The target is a class I SAM-dependent methyltransferase from Bacillus, or possibly one domain of it. The site is centred on an exposed β-strand and takes in the neighbouring strands and loops. The binder is a 94-residue minibinder.

Target sequence: MRKHGEQYDKVLSVNNFTIWDDPKTGLLNLYHTLKPGGKLVIVMQPREKGADASRTKEMGENILNDLQFAGFDHFSVEYEEIRPTLAVCVTAKKPRSE

Starting binder sequence: QKYNIELPIYDEDEDVELEAEVEVEPEPEGETEILIIRAKKKGKKKKILILINVADFISDDGKKLTERGYEIAGLRFIKESYLAAAKELKKLLQ

The predicted pose of the binder on its target:
């Protein structure tokens, strides 16, 4: 109950987004746990064999689309060269209620 | 297993260290464990949740942090502060 909603000003998720059984449900849960105006940051670096920059960019696009579906706004997508594979950082905010 | 660490997370709004409590959530999504870091600013109500895949930060033998885990964890927000937190996690795993 007290842990269910609007507890956090910021959430940072590192390398666990693509292993969620249902990423859209996971993002809705994070949306609800964030305070209005709260910030979500998702960082992913692909770990499977053969992964390359194309896979990282695909992850970034998928994350962005799912964040839009969940109702976040103020998106930022940035990429970082980290060995051995490109990493992506997607940032979004929970809308303030009026 | 429960970890107690001070987590020096840099808050871009304020250049202030945060205190944190760390938990490992066993098999939260099948065969993967997620390291949950619940940080708050000392004496304030600001709270930060950090979710980290244990497999990315913990070696196969469970004894130490990987170098890649440190780099990913330090990305973008929390250059020195997150690296310091990852260093504290390393102490817990040795």
């Amino acid at each position: 109950m007290r842990k269910h909603g609007e507890q956090y000003d910021k959430v940072l998720s590192v390398n666990n987004f693509t292993i969620w059984d249902d990423p859209k449900t996971g993002l809705l849960n994070l949306y609800h746990t964030l305070k209005p105006g709260g910030k979500l940051v998702i960082v992913m670096q692909p770990r499977e064999k053969g992964a390359d920059a194309s896979r990282t960019k695909e992850m970034g696009e998928n994350i962005l689309n799912d964040l839009q579906f969940a109702g976040f706004d103020h998106f930022s997508v940035e990429y970082e060269e980290i060995r051995p594979t490109l990493a992506v950082c997607v940032t979004a905010k929970k809308p303030r209620s009026e | 297993q429960k970890y107690n660490i001070e987590l020096p997370i840099y808050d871009e709004d304020e250049d202030v260290e945060l205190e944190a409590e760390v938990e490992v959530e066993p098999e939260p999504e099948g065969e993967t464990e997620i390291l949950i870091i619940r940080a708050k600013k000392k004496g304030k109500k600001k709270k930060i949740l950090i979710l980290i895949n244990v497999a990315d930060f913990i070696s196969d033998d469970g004894k130490k942090l990987t170098e890649r885990g440190y780099e990913i964890a330090g990305l973008r927000f929390i250059k020195e502060s997150y690296l310091a937190a990852a260093k504290e996690l390393k102490k817990l795993l040795q």

In the starting complex, the binder's third strand (residues 47 to 53) pairs through its backbone with target residues D9 to V14. Nearby, binder D56 forms a salt bridge with target R47, and the binder's second helix lies near target V14 and I82. All structures and binding changes come from computational prediction, and none is measured. Each mutant is compared with the reference, the best design up to that point.

## Mutant I48Y

Predicted engagement of the target intensifies with I48Y. In the pairing strand, tyrosine rests against target K10 as isoleucine does, and its broad ring may suit the lysine's long aliphatic stem. The binder also shifts: its R68 gains a hydrogen bond to target Q45 and contact with P84, its L75 reaches target A87, and its I72 leaves target V14. The benefit may therefore come partly from repositioning. I48Y is carried forward.

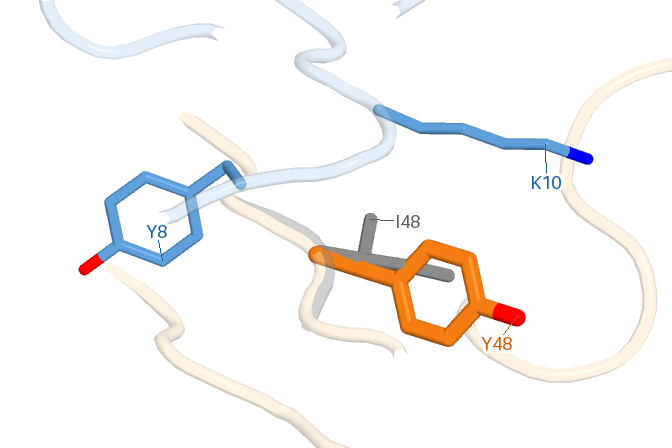
I48Y is shown beside target Y8 and K10, with the old side chain in gray, the new one in orange and target residues in blue. In every panel, a dashed line is a polar contact in that particular model; some don't hold up in repeat predictions, and the text doesn't count them.

## Mutant R76K

For R76K, predicted binding is on par with that of the reference. Binder R76, in a loop, forms salt bridges with target E78 and E80. Lysine loses these but retains the backbone hydrogen bond and side-chain contact with E80, while binder E71 gains contact with target I82. The salt bridges appear dispensable, perhaps because exposed charges are well solvated anyway. The reference is unchanged.

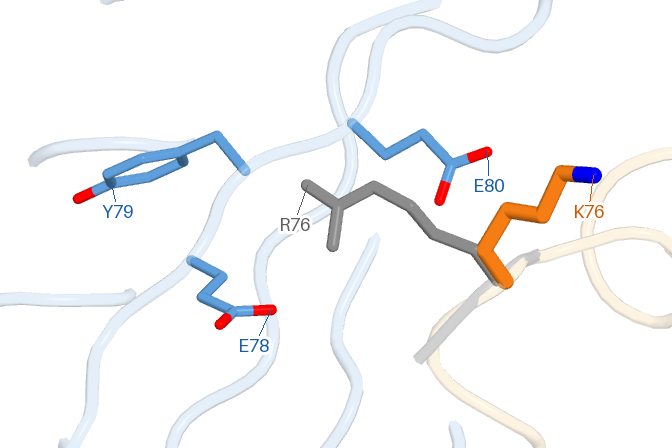
R76K is shown with target E78, Y79 and E80.

## Mutant N53S

With N53S included, the binder is expected to track the reference closely. At the end of the pairing strand, serine preserves the backbone pairing with target V14 and the contact with N15, but loses hydrogen bonds to N15 and N16. Binder R68 also parts from target P84. Strand pairing seems to matter more here than the extra polar bonds. N53 stays.

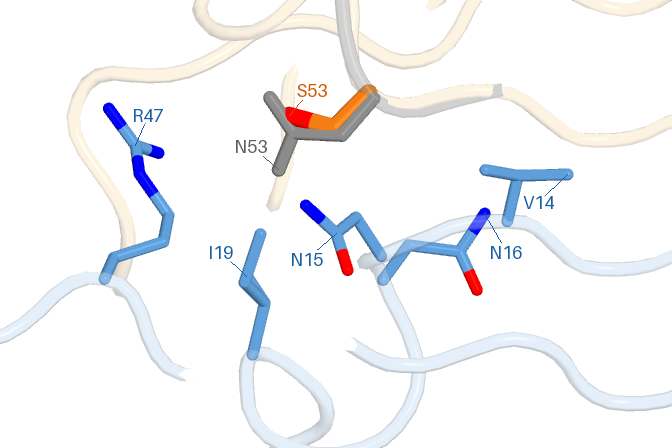
N53S is shown with target V14, N15, N16, I19 and R47.

## Mutant D61E

Modelled engagement rises sharply with D61E. Aspartate at this position in the second helix has no stable target contact, and the longer glutamate only grazes target Q45, R47, R83 and P84. The binder shifts, however, bringing its L65 against target V14, N15 and V43. It gives up a backbone bond between its K47 and target K10, along with contacts from its D56 to target R47 and its F57 to target V14.

Glutamate's charge suits the nearby arginines, but seating L65 on a largely nonpolar patch may contribute more. D61E joins the reference.

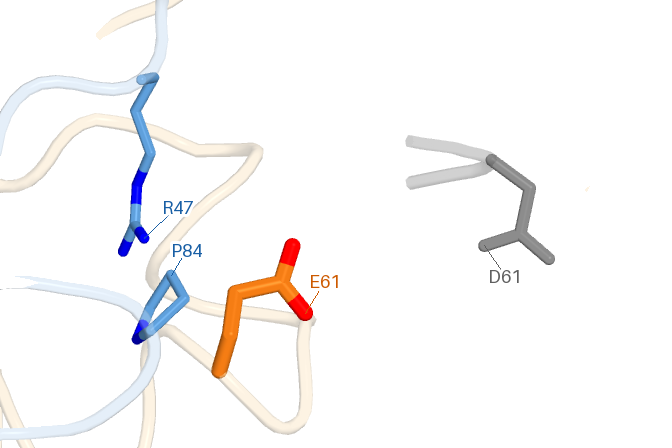
D61E is shown near target R47 and P84, with the old binder laid onto the new pose.

## Mutant R38T

The predicted binding of R38T is far weaker than that of the reference. Binder R38, in the second strand, only brushes target Y8, yet with threonine the model cannot place the binder reliably. So slight a contact does not explain so large a loss, and the arginine may instead support the binder's own structure. R38 is retained.

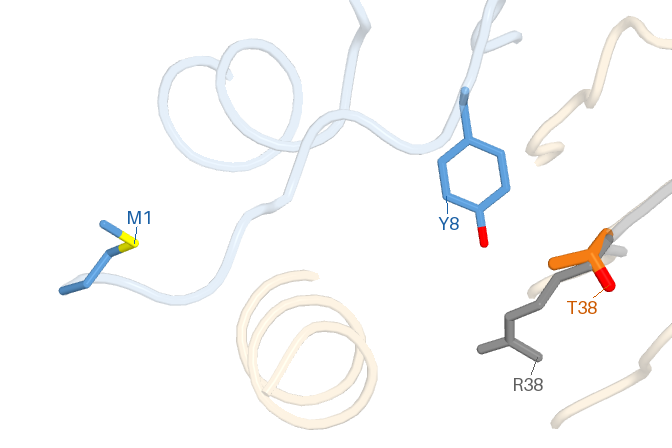
R38T is shown with target M1 and Y8.

## Mutant E61L/A73L

With E61L and A73L together, the binder is predicted to fall far short of the reference, and no dependable complex emerges. Both positions lie in the second helix. E61L removes an acid near target R47 and R83. A73L enlarges a residue that fits against target L12 and V41 and whose backbone hydrogen-bonds to target K10. Lost charge complementarity or crowding could be responsible, and the pair does not distinguish them. Neither mutation is kept.

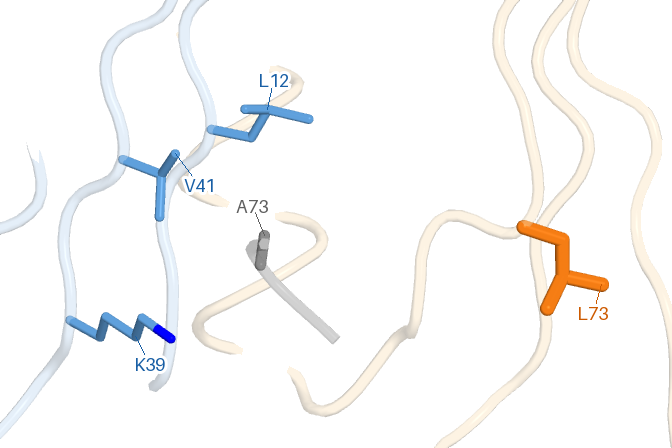
A73L is shown with target L12, K39 and V41, with the mutant laid onto the earlier design's pose.

## Mutant K47E

Predicted engagement wanes steeply with K47E. Binder K47 opens the pairing strand, lying against target Y8 and forming backbone hydrogen bonds with D9. With glutamate, the binder's placement becomes uncertain. Since glutamate could in principle make the same backbone bonds, the contacts do not explain the result in this sequence background. The reference stands.

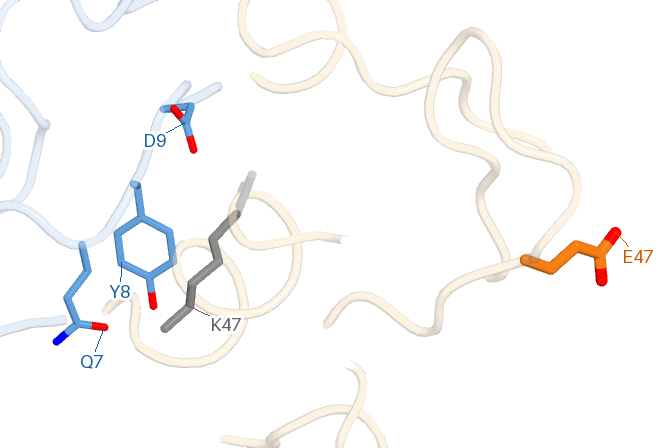
K47E is shown with target Q7, Y8 and D9, with the mutant laid onto the earlier design's pose.

## Mutant A73K

For A73K, computed binding is far weaker than that of the reference, with no trustworthy docked arrangement. A long, charged side chain replaces the methyl group that sits against target L12 and V41. Together with the leucine-containing double mutant, this suggests that the nonpolar spot has little spare room, although only lysine is tested alone. A73 remains.

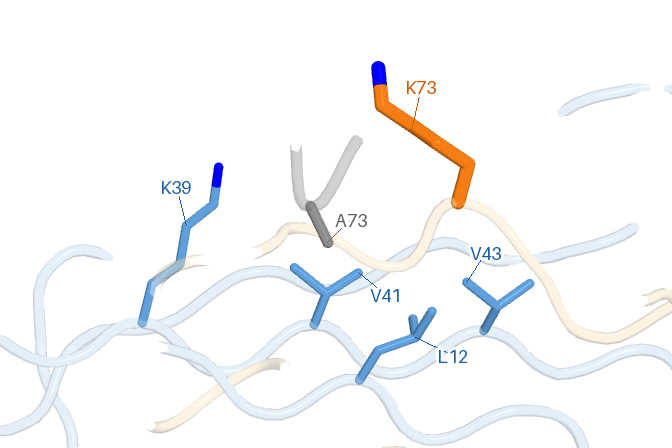
A73K is shown with target L12, K39, V41 and V43, with the mutant laid onto the earlier design's pose.

## Mutant Y48Q/I52Q

When Y48Q and I52Q are both present, the binder is expected to underperform the reference by a wide margin. In the reference, these pairing-strand residues cover target K10 and V14, respectively. The double mutant has no well-defined bound position. Flexible, polar glutamines plausibly cover these surfaces poorly and favor a strand less, but the loss cannot be assigned to either one. Both mutations are dropped.

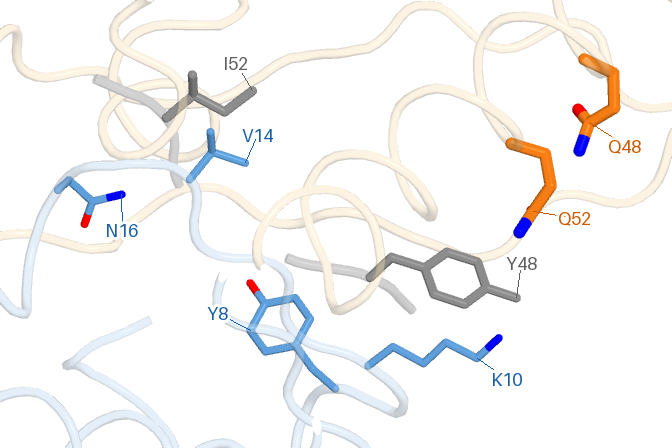
Y48Q and I52Q are shown with target Y8, K10, V14 and N16, with the mutant laid onto the earlier design's pose.

## Mutant T32H/Y70F

With T32H and Y70F combined, predicted engagement strengthens. Binder T32, in a loop, makes no consistent target contact in the reference, whereas histidine reaches target I19. In the second helix, phenylalanine keeps the tyrosine's contact with target L12 while shedding the hydroxyl. Added contact at I19 and a less polar ring at L12 are both plausible contributors, and neither is isolated. Both mutations are carried forward.

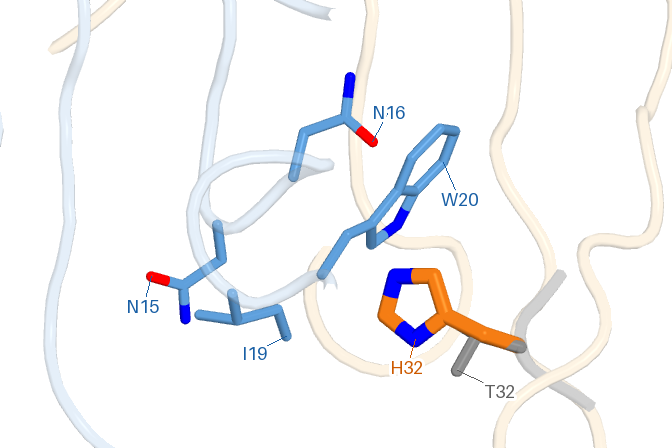
T32H is shown with target N15, N16, I19 and W20.

## Mutant K47E with H32 and F70

Tested on the updated reference, K47E gives stronger predicted binding. Glutamate maintains the contact with target Y8 and the backbone bonds to D9, and adds a hydrogen bond to target Q7. Elsewhere, binder K45 gains a backbone hydrogen bond to target K35, and binder R68 a salt bridge with target E78. Binder R38 loses a hydrogen bond to target Y8, and binder A73 its contact with target V41.

The same mutation is strongly unfavorable before T32H and Y70F are introduced, so its predicted effect depends on the background. The contacts do not reveal why. This time K47E is adopted.

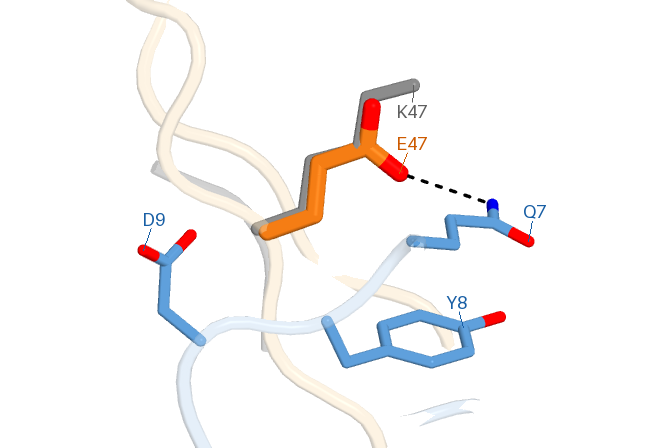
K47E is shown with target Q7, Y8 and D9.

## Mutant I52L

With I52L included, the binder is predicted to trail the reference badly. Leucine still touches target V14. Binder I34, L51 and A73 even gain contacts with target I19, S13 and V41, respectively, while the bond between binder K45 and target K35 disappears. These changes do not readily account for the drop. Isoleucine's β-branching may help hold the strand in shape, a feature that both leucine and the earlier glutamine lack. I52 is retained.

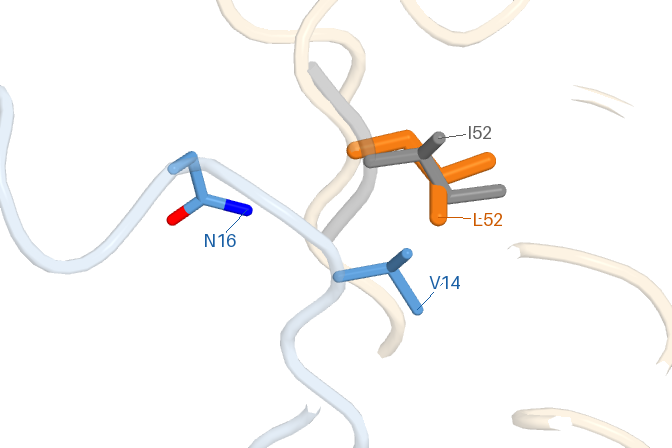
I52L is shown with target V14 and N16.

## Mutant G62L

Computed engagement falls heavily with G62L, and the model no longer settles on a complex. Binder G62, in the second helix, makes only glancing contact with target R47. Leucine may not fit the available space, or may disturb a backbone conformation that needs glycine. The reference keeps G62.

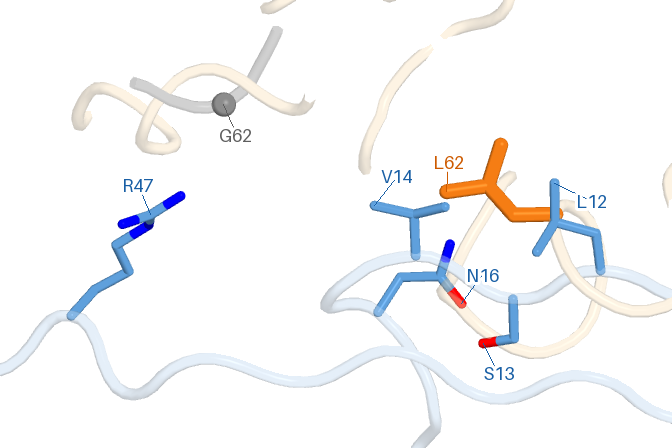
G62L is shown with target L12, S13, V14, N16 and R47, with the mutant laid onto the earlier design's pose.

## Mutant R38N

The modelled binding of R38N is far weaker than that of the reference. Like threonine, asparagine leaves the binder without a reliable placement, although the arginine's contact with target Y8 is marginal. Both replacements are shorter and uncharged, so length or positive charge may matter in a way the interface contacts do not show. R38 stays.

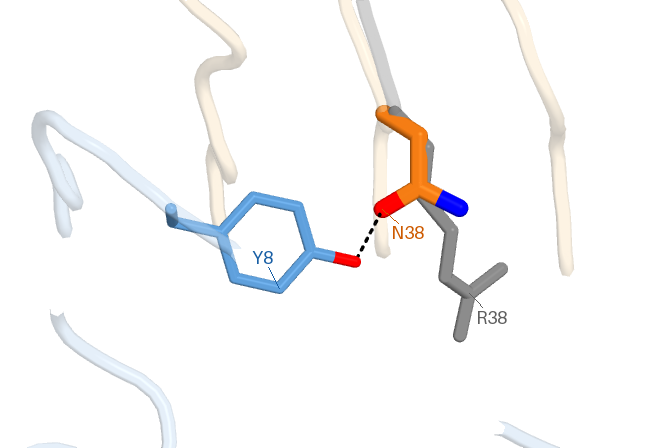
R38N is shown with target Y8.

## Mutant I72N

A binder carrying I72N is expected to perform about as well as the reference. At this second-helix position, asparagine keeps the backbone hydrogen bond to target K39 and the contact with C89, but loses V41. Binder D13 gains a salt bridge with target K10, binder K64 meets target I82, and binder E27 moves away from the like-charged target D21. The salt bridge between binder R68 and target E78 is lost. These changes may offset one another, and I72 is kept.

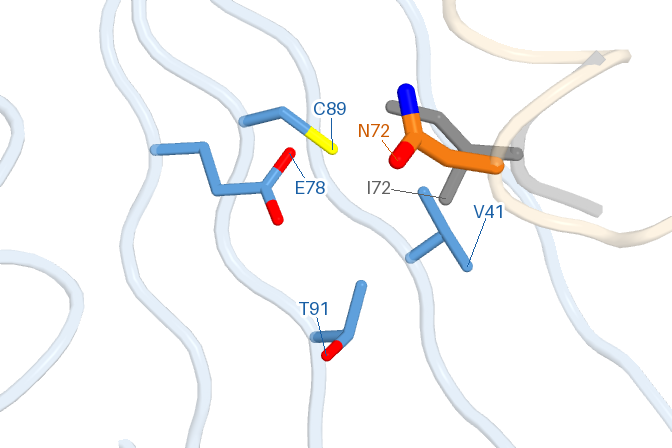
I72N is shown with target V41, E78, C89 and T91.

## Mutant K45E

Predicted engagement persists essentially unchanged with K45E. This binder loop residue hydrogen-bonds to target K35 through its backbone both before and after, which probably explains why charge reversal is tolerated. Binder R68 again loses its salt bridge with target E78 at no evident cost. The mutation is not adopted.

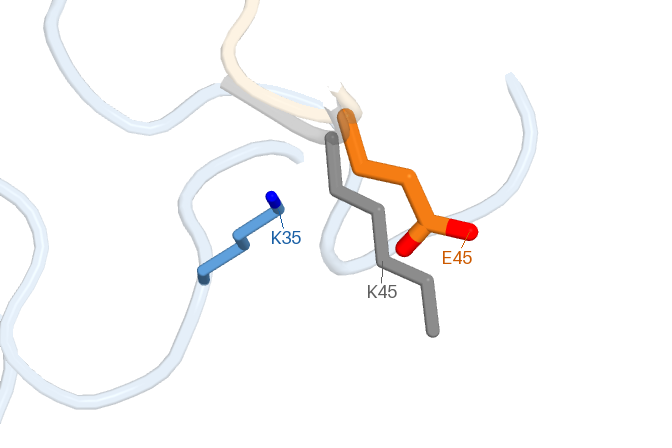
K45E is shown with target K35.

## Resulting design and target preferences

The best design combines T32H, K47E, I48Y, D61E and Y70F. Its interface is modelled with confidence, and its predicted binding is far stronger than that of the starting binder.

Final binder sequence: QKYNIELPIYDEDEDVELEAEVEVEPEPEGEHEILIIRAKKKGKKKEYLILINVADFISDEGKKLTERGFEIAGLRFIKESYLAAAKELKKLLQ

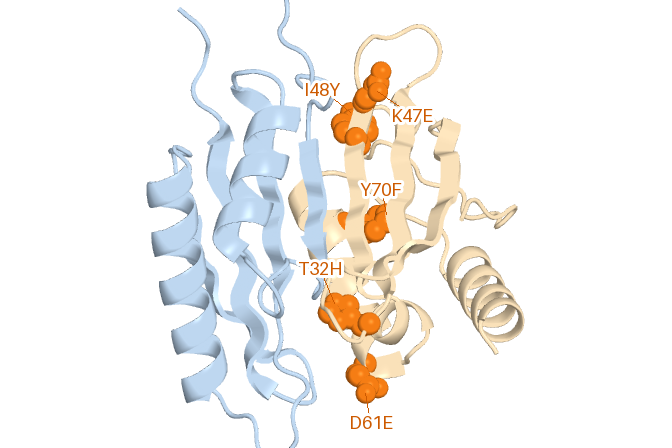
The whole final complex is shown with the target in pale blue, the binder in pale orange and the side chains that differ from the start as orange spheres.

The predictions favor a binder strand that pairs with target D9 to V14 and covers it with nonpolar or aromatic side chains. Binder Y48 lies against target K10, L49 against Y8 and V11, I50 against L12, and I52 against V14, where even leucine is a poor substitute. Glutamate at binder position 47 is favored only in the background containing H32 and F70, which are themselves supported only as a pair.

The second helix supplies the other main surface. The modelled complex favors glutamate over aspartate at binder position 61, near target P84, and places binder L65 on target V14 and V43, with binder F70 and a small A73 against target L12. Binder D56 retains its salt bridge with target R47, although its contribution is untested.

The predictions argue against larger side chains at binder positions 62 and 73, short neutral replacements for binder R38, and paired glutamines at binder positions 48 and 52. Binder positions 45, 53, 72 and 76 tolerate the substitutions tried, which suggests that backbone bonding and a close nonpolar fit matter more on this target than salt bridges to its E78 and E80.